Designing a nanobody against a Sphingomonas DUF6894 domain-containing protein

The target, a DUF6894 domain-containing protein from Sphingomonas: MGAAHNRDDPDQARERRTCAFDYRFMRLYLLALFDQSGRIVDHRRLQAASVSLALAHANRRLCSLLKRAGRSRIDPRGRMDVLDENGMPVARVHCRDVLHSMS

The starting nanobody, numbered sequentially along its chain: QVQLQESGGGLVQPGGSLRLSCAASGFTISDYIMYWVRQAPEKGLEWVSTIIGSGSLKYYKDSVKGRFTVSRDNAKNTLYLQMNSLKPEDAAQYYCAKQGPGGFFGEDAFGSRGQGTQVTVSS

Folding the sequences together gives this model.
Amino acid sequence: MGAAHNRDDPDQARERRTCAFDYRFMRLYLLALFDQSGRIVDHRRLQAASVSLALAHANRRLCSLLKRAGRSRIDPRGRMDVLDENGMPVARVHCRDVLHSMS
Amino acid sequence: QVQLQESGGGLVQPGGSLRLSCAASGFTISDYIMYWVRQAPEKGLEWVSTIIGSGSLKYYKDSVKGRFTVSRDNAKNTLYLQMNSLKPEDAAQYYCAKQGPGGFFGEDAFGSRGQGTQVTVSS
């Protein structure tokens, strides 16, 4: 499904006649890594079409961080939160769940 | 041991300004996500502002953008909310809050908070 554009554009109107609209506008998320006490260890911006896609990215990133940074840098009792455009948590991945799935 | 104490509220005319303070103890404020929330009489808690990291990321409820500014002083371990162009609808008990381990999108999203400080806007 392709990216959508403004519905008032004549070229987009023609494309609607030939295929189904299948687009999401991108939203800005923040991925924030926390230790057990809730201290922020790391954060980065992420654009994704949905919370579900942002969460999938968070899971992959946390898995990658746990493999590379290893045992001494990441609190295994911590978590990665997906924060929305207001800085509010909308999804969460616990380090323990990722570690369990890797074993 | 985590303690938050809000201050700086008061009575102000429409269009006036107030600066709220939130003194924190028991934790280093720059290590956590911090919020300002407010509660008007007989209403639920309403999110106002978020500050993340060293203070470079700041977020505001649409109705206060351009009028309110969140900031902090790490040396004093204190969070601030500068409120300008105050309106009657801004009248509320204001709280600062530290992100806690609470519910995903529920009641504990804001974790620990102080006792609040009252802002009253009247002619």

All structures and all changes in binding described here are computed predictions, unconfirmed by measurement.

Problem 1. The binder's Tyr32 touches target Gly38 and Arg39, and its Tyr59 lies against the target's Glu85–Asn86–Gly87 loop. What does phenylalanine in place of both do?

Solution. The pair is predicted to be neutral, and the starting design stays. Both rings keep their contacts, so the hydroxyls appear dispensable.

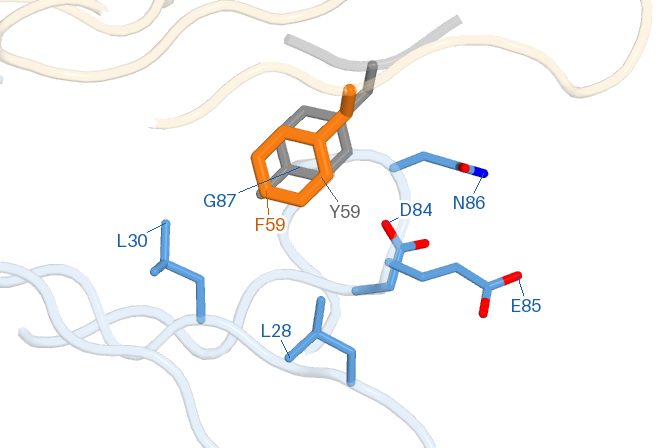
Phenylalanine in place of Tyr59 near target Glu85 to Gly87, with the old side chain gray, the new one orange and the target blue. These views use one predicted model apiece and draw its polar contacts as dashes; the text follows the consensus of the predictions, so the two can differ.

Problem 2. What about asparagine in place of Tyr59, beside that same target loop?

Solution. Predicted binding is weaker. The binder cannot be placed reliably, so no contacts explain the loss.

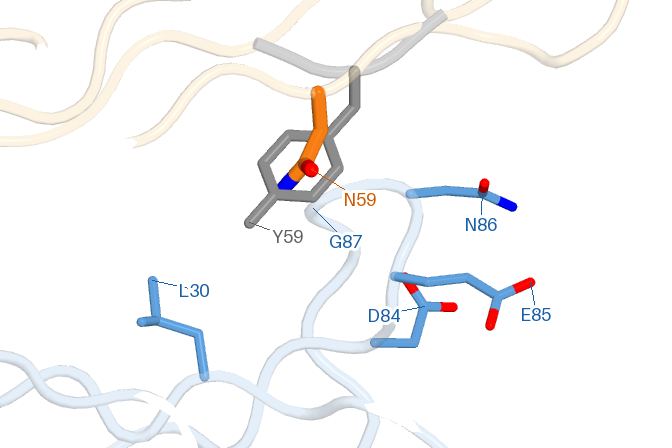
Asparagine in place of Tyr59, near target Glu85 to Gly87.

Problem 3. Binder Tyr32 meets target Gly38 and Arg39, Ile33 meets target Phe34 and Ile40, and Ile52 meets target Leu30. What follows from aspartate, methionine and valine in their respective places?

Solution. Predicted affinity is far lower, and the binding geometry is uncertain. Disturbed nonpolar packing is plausible, but no single replacement can be blamed.

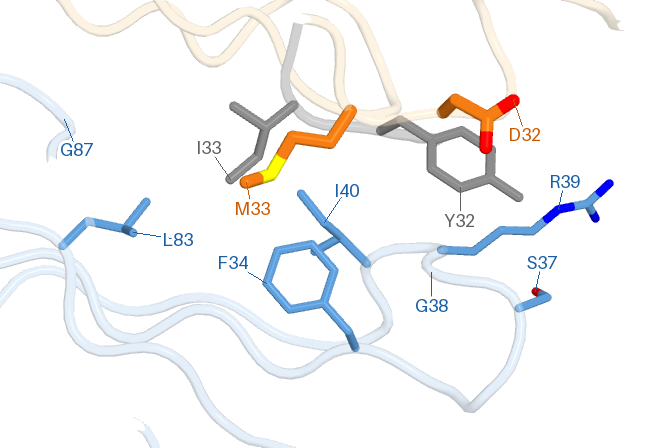
Methionine in place of Ile33 and aspartate in place of Tyr32, near target Phe34, Arg39 and Ile40.

Problem 4. How does glutamate fare in place of Tyr59, against target Glu85 to Gly87?

Solution. It is predicted to be deleterious. No dependable structure emerges, so repulsion from target Glu85 is only a conjecture.

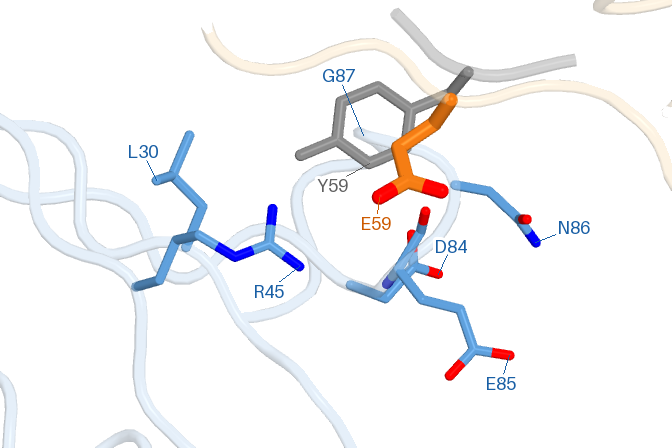
Glutamate in place of Tyr59, near target Asp84 and Glu85.

Problem 5. Binder Gln99 grazes target Phe34, Arg79, Asp81, Leu83 and Pro89. What happens with tryptophan in its place?

Solution. The design is inferior by the score and has no trustworthy placement. The large ring may not fit this partly charged site.

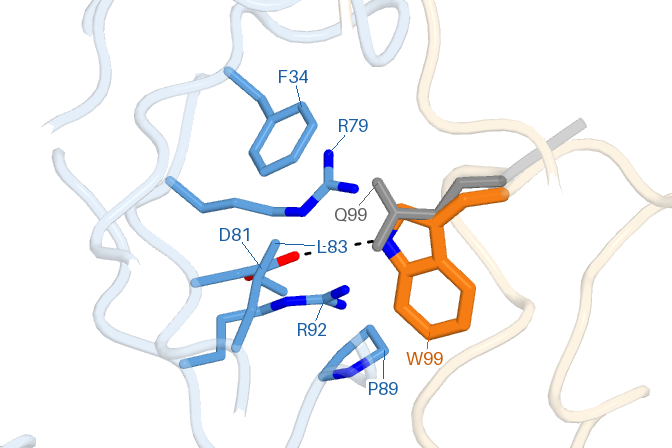
Tryptophan in place of Gln99, near target Phe34, Arg79 and Asp81.

Problem 6. This trial puts aspartate in place of Ser54, tyrosine in place of Leu57 and leucine in place of Ala109. Only Leu57 has a steady partner, target Leu30. Which way does the prediction go?

Solution. Predicted binding is stronger, and this becomes the best design so far. Tyr57 spans target Leu30, His43 and Arg45, Leu109 covers target Met88 and Pro89, and Asp54 brushes target His43. Burying more surface probably helps, though the three changes are judged together.

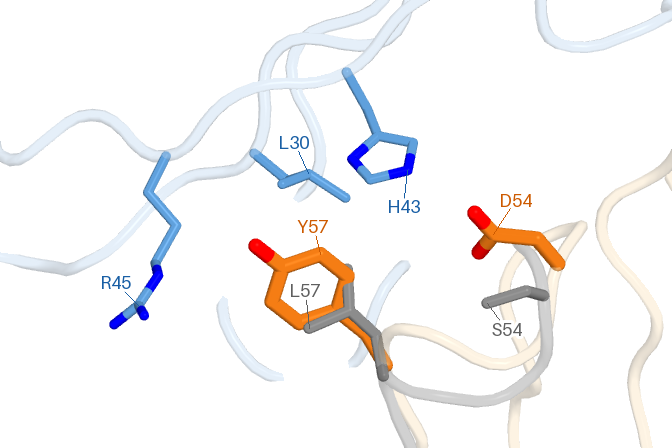
Tyrosine in place of Leu57 and aspartate in place of Ser54, near target Leu30, His43 and Arg45.

Problem 7. Binder Tyr59 still rests on target Glu85 to Gly87, while Pro101 and Gly102 skim target Arg92. What of leucine in place of both Tyr59 and Pro101, with lysine in place of Gly102?

Solution. The set is predicted to be harmful. Leu59 loses target Gly87, although binder Tyr35 gains a hydrogen bond to that residue's backbone and Leu101 reaches target Ser37. Lys102 finds no stable partner, perhaps repelled by target Arg92.

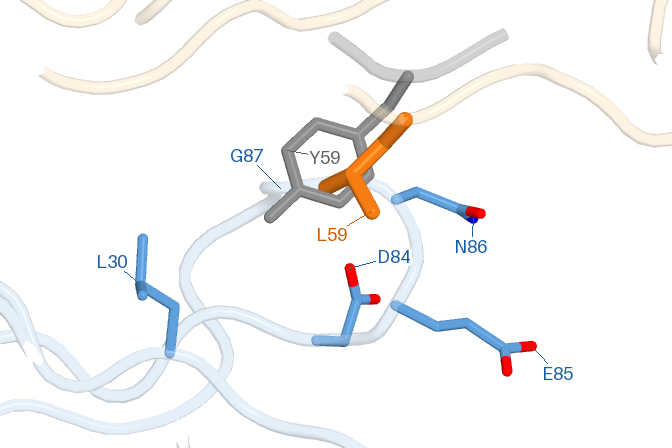
Leucine in place of Tyr59, near target Glu85 to Gly87.

Problem 8. Binder Asp54 only brushes target His43. Does asparagine in its place matter?

Solution. Predicted affinity is lower. Asn54 has no lasting contact, though binder Pro101 now meets target Ser37. Since the shape hardly changes, the negative charge probably suits the histidine.

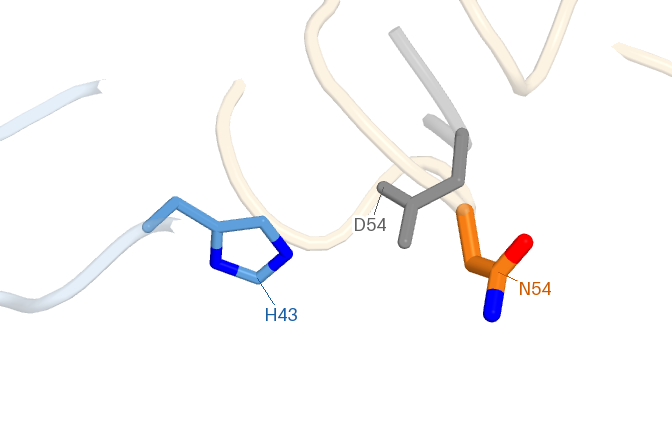
Asparagine in place of Asp54, near target His43.

Problem 9. Binder Tyr57 contacts target Leu30, His43 and Arg45, and Leu109 contacts target Met88 and Pro89. What comes of leucine in place of Tyr57 and isoleucine in place of Leu109?

Solution. Predicted binding is weaker. Ile109 keeps both partners, whereas Leu57 retains only target Leu30, which suggests that the ring's reach matters.

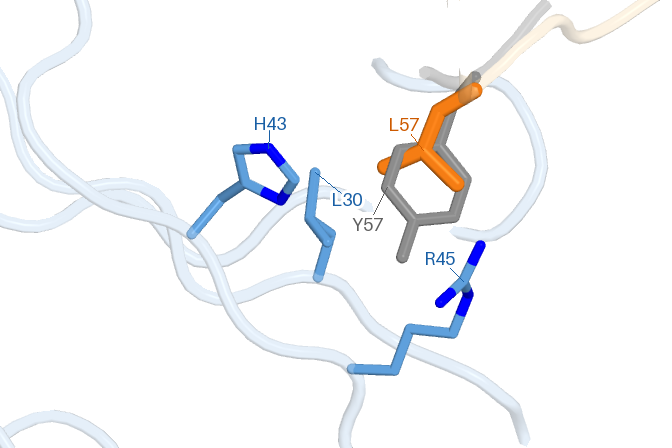
Leucine in place of Tyr57, near target Leu30, His43 and Arg45.

Problem 10. Binder Gly102 skims target Arg92, and Phe105 currently has no steady contact. How do asparagine in place of Gly102 and tyrosine in place of Phe105 fare?

Solution. The design is superior by the score, and both replacements carry forward. Asn102 only grazes target Arg92, as Tyr105 does target Val90, so these contacts leave the gain unexplained.

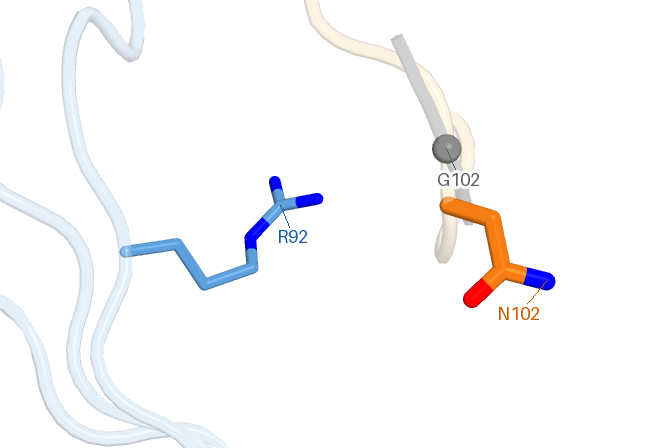
Asparagine in place of Gly102, near target Arg92.

Problem 11. Binder Ser56 now hydrogen-bonds to target His43, Tyr59 covers target Glu85 to Gly87, and Phe104 lies along target Pro89 to Arg92. What does leucine in place of all three do?

Solution. Predicted affinity is far lower. Leu56 loses its partner, Leu59 keeps only target Asn86, and Leu104 makes only glancing contact. Hydrogen bonds from Asp54 to target His43 and from the Gly103 backbone to target Arg92 also vanish. The losses probably add up.

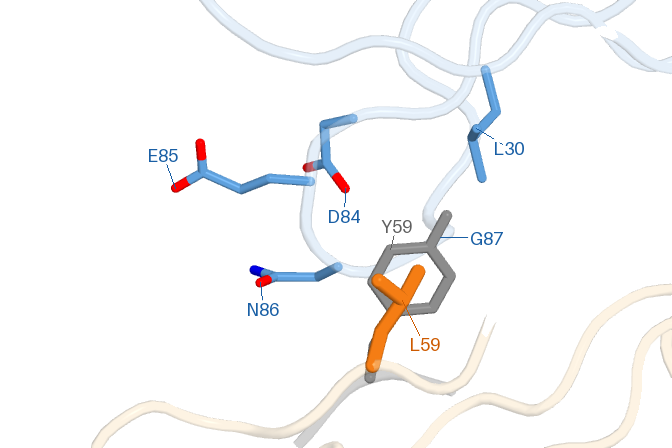
Leucine in place of Tyr59, near target Asn86 and its neighbors.

Problem 12. Binder Asp31 forms a salt bridge with target Arg39 and a backbone hydrogen bond with target Ile40, while Ile52 touches target Leu30. What about glutamine in place of each?

Solution. The pair is predicted to be strongly deleterious, with no reliable placement. Losing the charge pair, the nonpolar contact or both could be responsible.

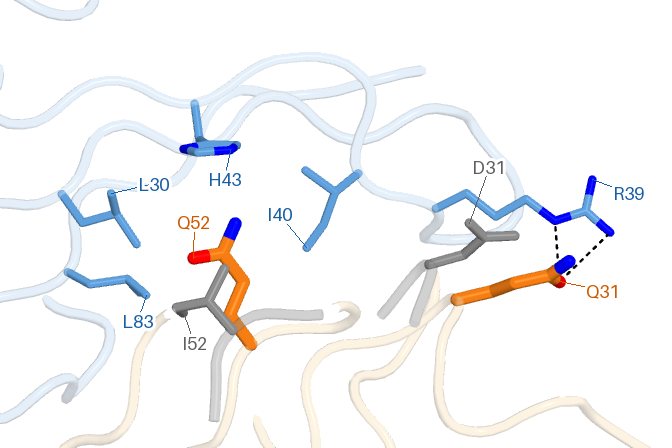
Glutamine in place of Asp31 and Ile52, near target Leu30, Arg39 and Ile40.

Problem 13. Binder Tyr59 covers target Glu85 to Gly87, while Asn102 and Tyr105 graze target Arg92 and Val90. What if tryptophan, glutamine and phenylalanine take their respective places?

Solution. The set is predicted to be harmless, and the best design so far stays. Trp59 adds target Leu30, Gln102 brushes target Gln36, Arg79 and Arg92, and Phe105 rests on target Pro89 and Val90. Extra contact need not raise predicted affinity.

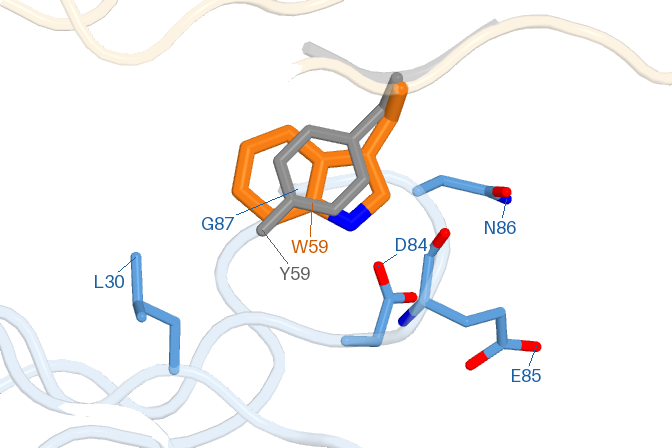
Tryptophan in place of Tyr59, near target Leu30 and Glu85 to Gly87.

Problem 14. Binder Ser56 hydrogen-bonds to target His43. How does histidine do in its place?

Solution. Predicted binding is weaker. His56 makes no steady contact, and binder Asp54 also loses its bond to target His43. A small hydroxyl side chain seems to fit better.

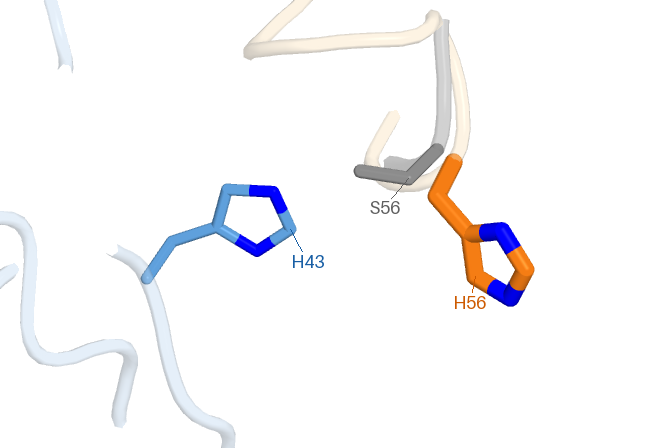
Histidine in place of Ser56, near target His43.

Problem 15. Binder Asp31 pairs with target Arg39, Ile33 sits among target Phe34, Ile40 and Leu83, and Tyr35 touches target Met88. What follows from threonine, arginine and phenylalanine in their respective places?

Solution. The design is far inferior by the score, and its position on the target is uncertain. Forcing a charge into a nonpolar patch is one possible cause, and losing the salt bridge is another.

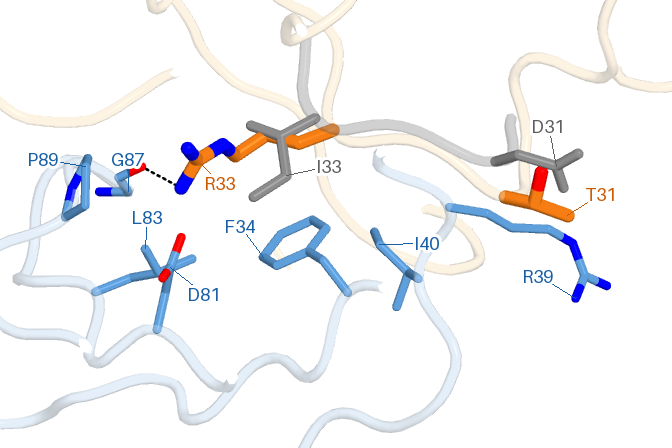
Arginine in place of Ile33 and threonine in place of Asp31, near target Phe34, Arg39 and Ile40.

Problem 16. Binder Tyr59 still lies against target Glu85 to Gly87. What does asparagine in its place do in the best design so far?

Solution. Predicted binding is far stronger, and the replacement is kept. Asn59 hydrogen-bonds to target Asn86 and the target Glu85 backbone. Binder Tyr57 also bonds to that backbone and reaches target Leu28, while Ile52 trades target Leu30 for His43 and Asp54 loses its bond to that histidine. The same replacement is predicted to be harmful in the starting design, so its value apparently depends on intervening changes, possibly Tyr57.

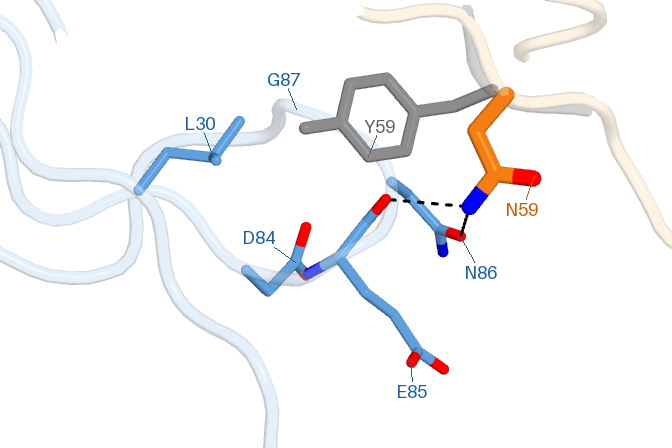
Asparagine in place of Tyr59, near target Glu85 and Asn86.

The best design overall, far superior to the start by the score and with a confidently modelled interface, carries Asp54, Tyr57, Asn59, Asn102, Tyr105 and Leu109: QVQLQESGGGLVQPGGSLRLSCAASGFTISDYIMYWVRQAPEKGLEWVSTIIGDGSYKNYKDSVKGRFTVSRDNAKNTLYLQMNSLKPEDAAQYYCAKQGPNGFYGEDLFGSRGQGTQVTVSS

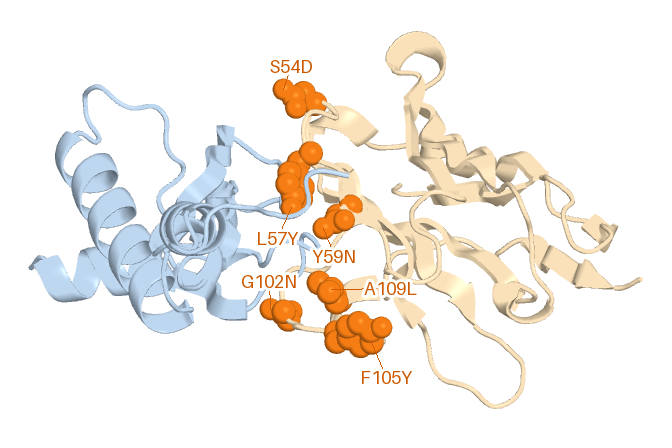
The final complex, with the target pale blue, the binder pale orange and side chains that differ from the start as orange spheres.

What does this target want from a binder? In CDR1, the predictions favor keeping acidic Asp31 against target Arg39 and nonpolar Ile33 against target Phe34 and Ile40, though neither is tested alone. In CDR2, they favor acidic Asp54 and small, polar Ser56 near target His43, with aromatic Tyr57 across target Leu28, Leu30 and Arg45. Position 59 tolerates aromatic rings, but in the final setting it prefers asparagine, whose amide bonds to the target loop.

Elsewhere, the favored design surrounds target Met88 with large aromatic or aliphatic side chains at binder positions 35, 47, 105, 109 and 110. It lays Phe104 along target Pro89 to Arg92 and offers that arginine backbone hydrogen bonds from CDR3. The predictions disfavor tryptophan at binder position 99, bulk at 56, glutamate at 59, and combinations that put leucine at 59 or replace Asp31 or Ile33.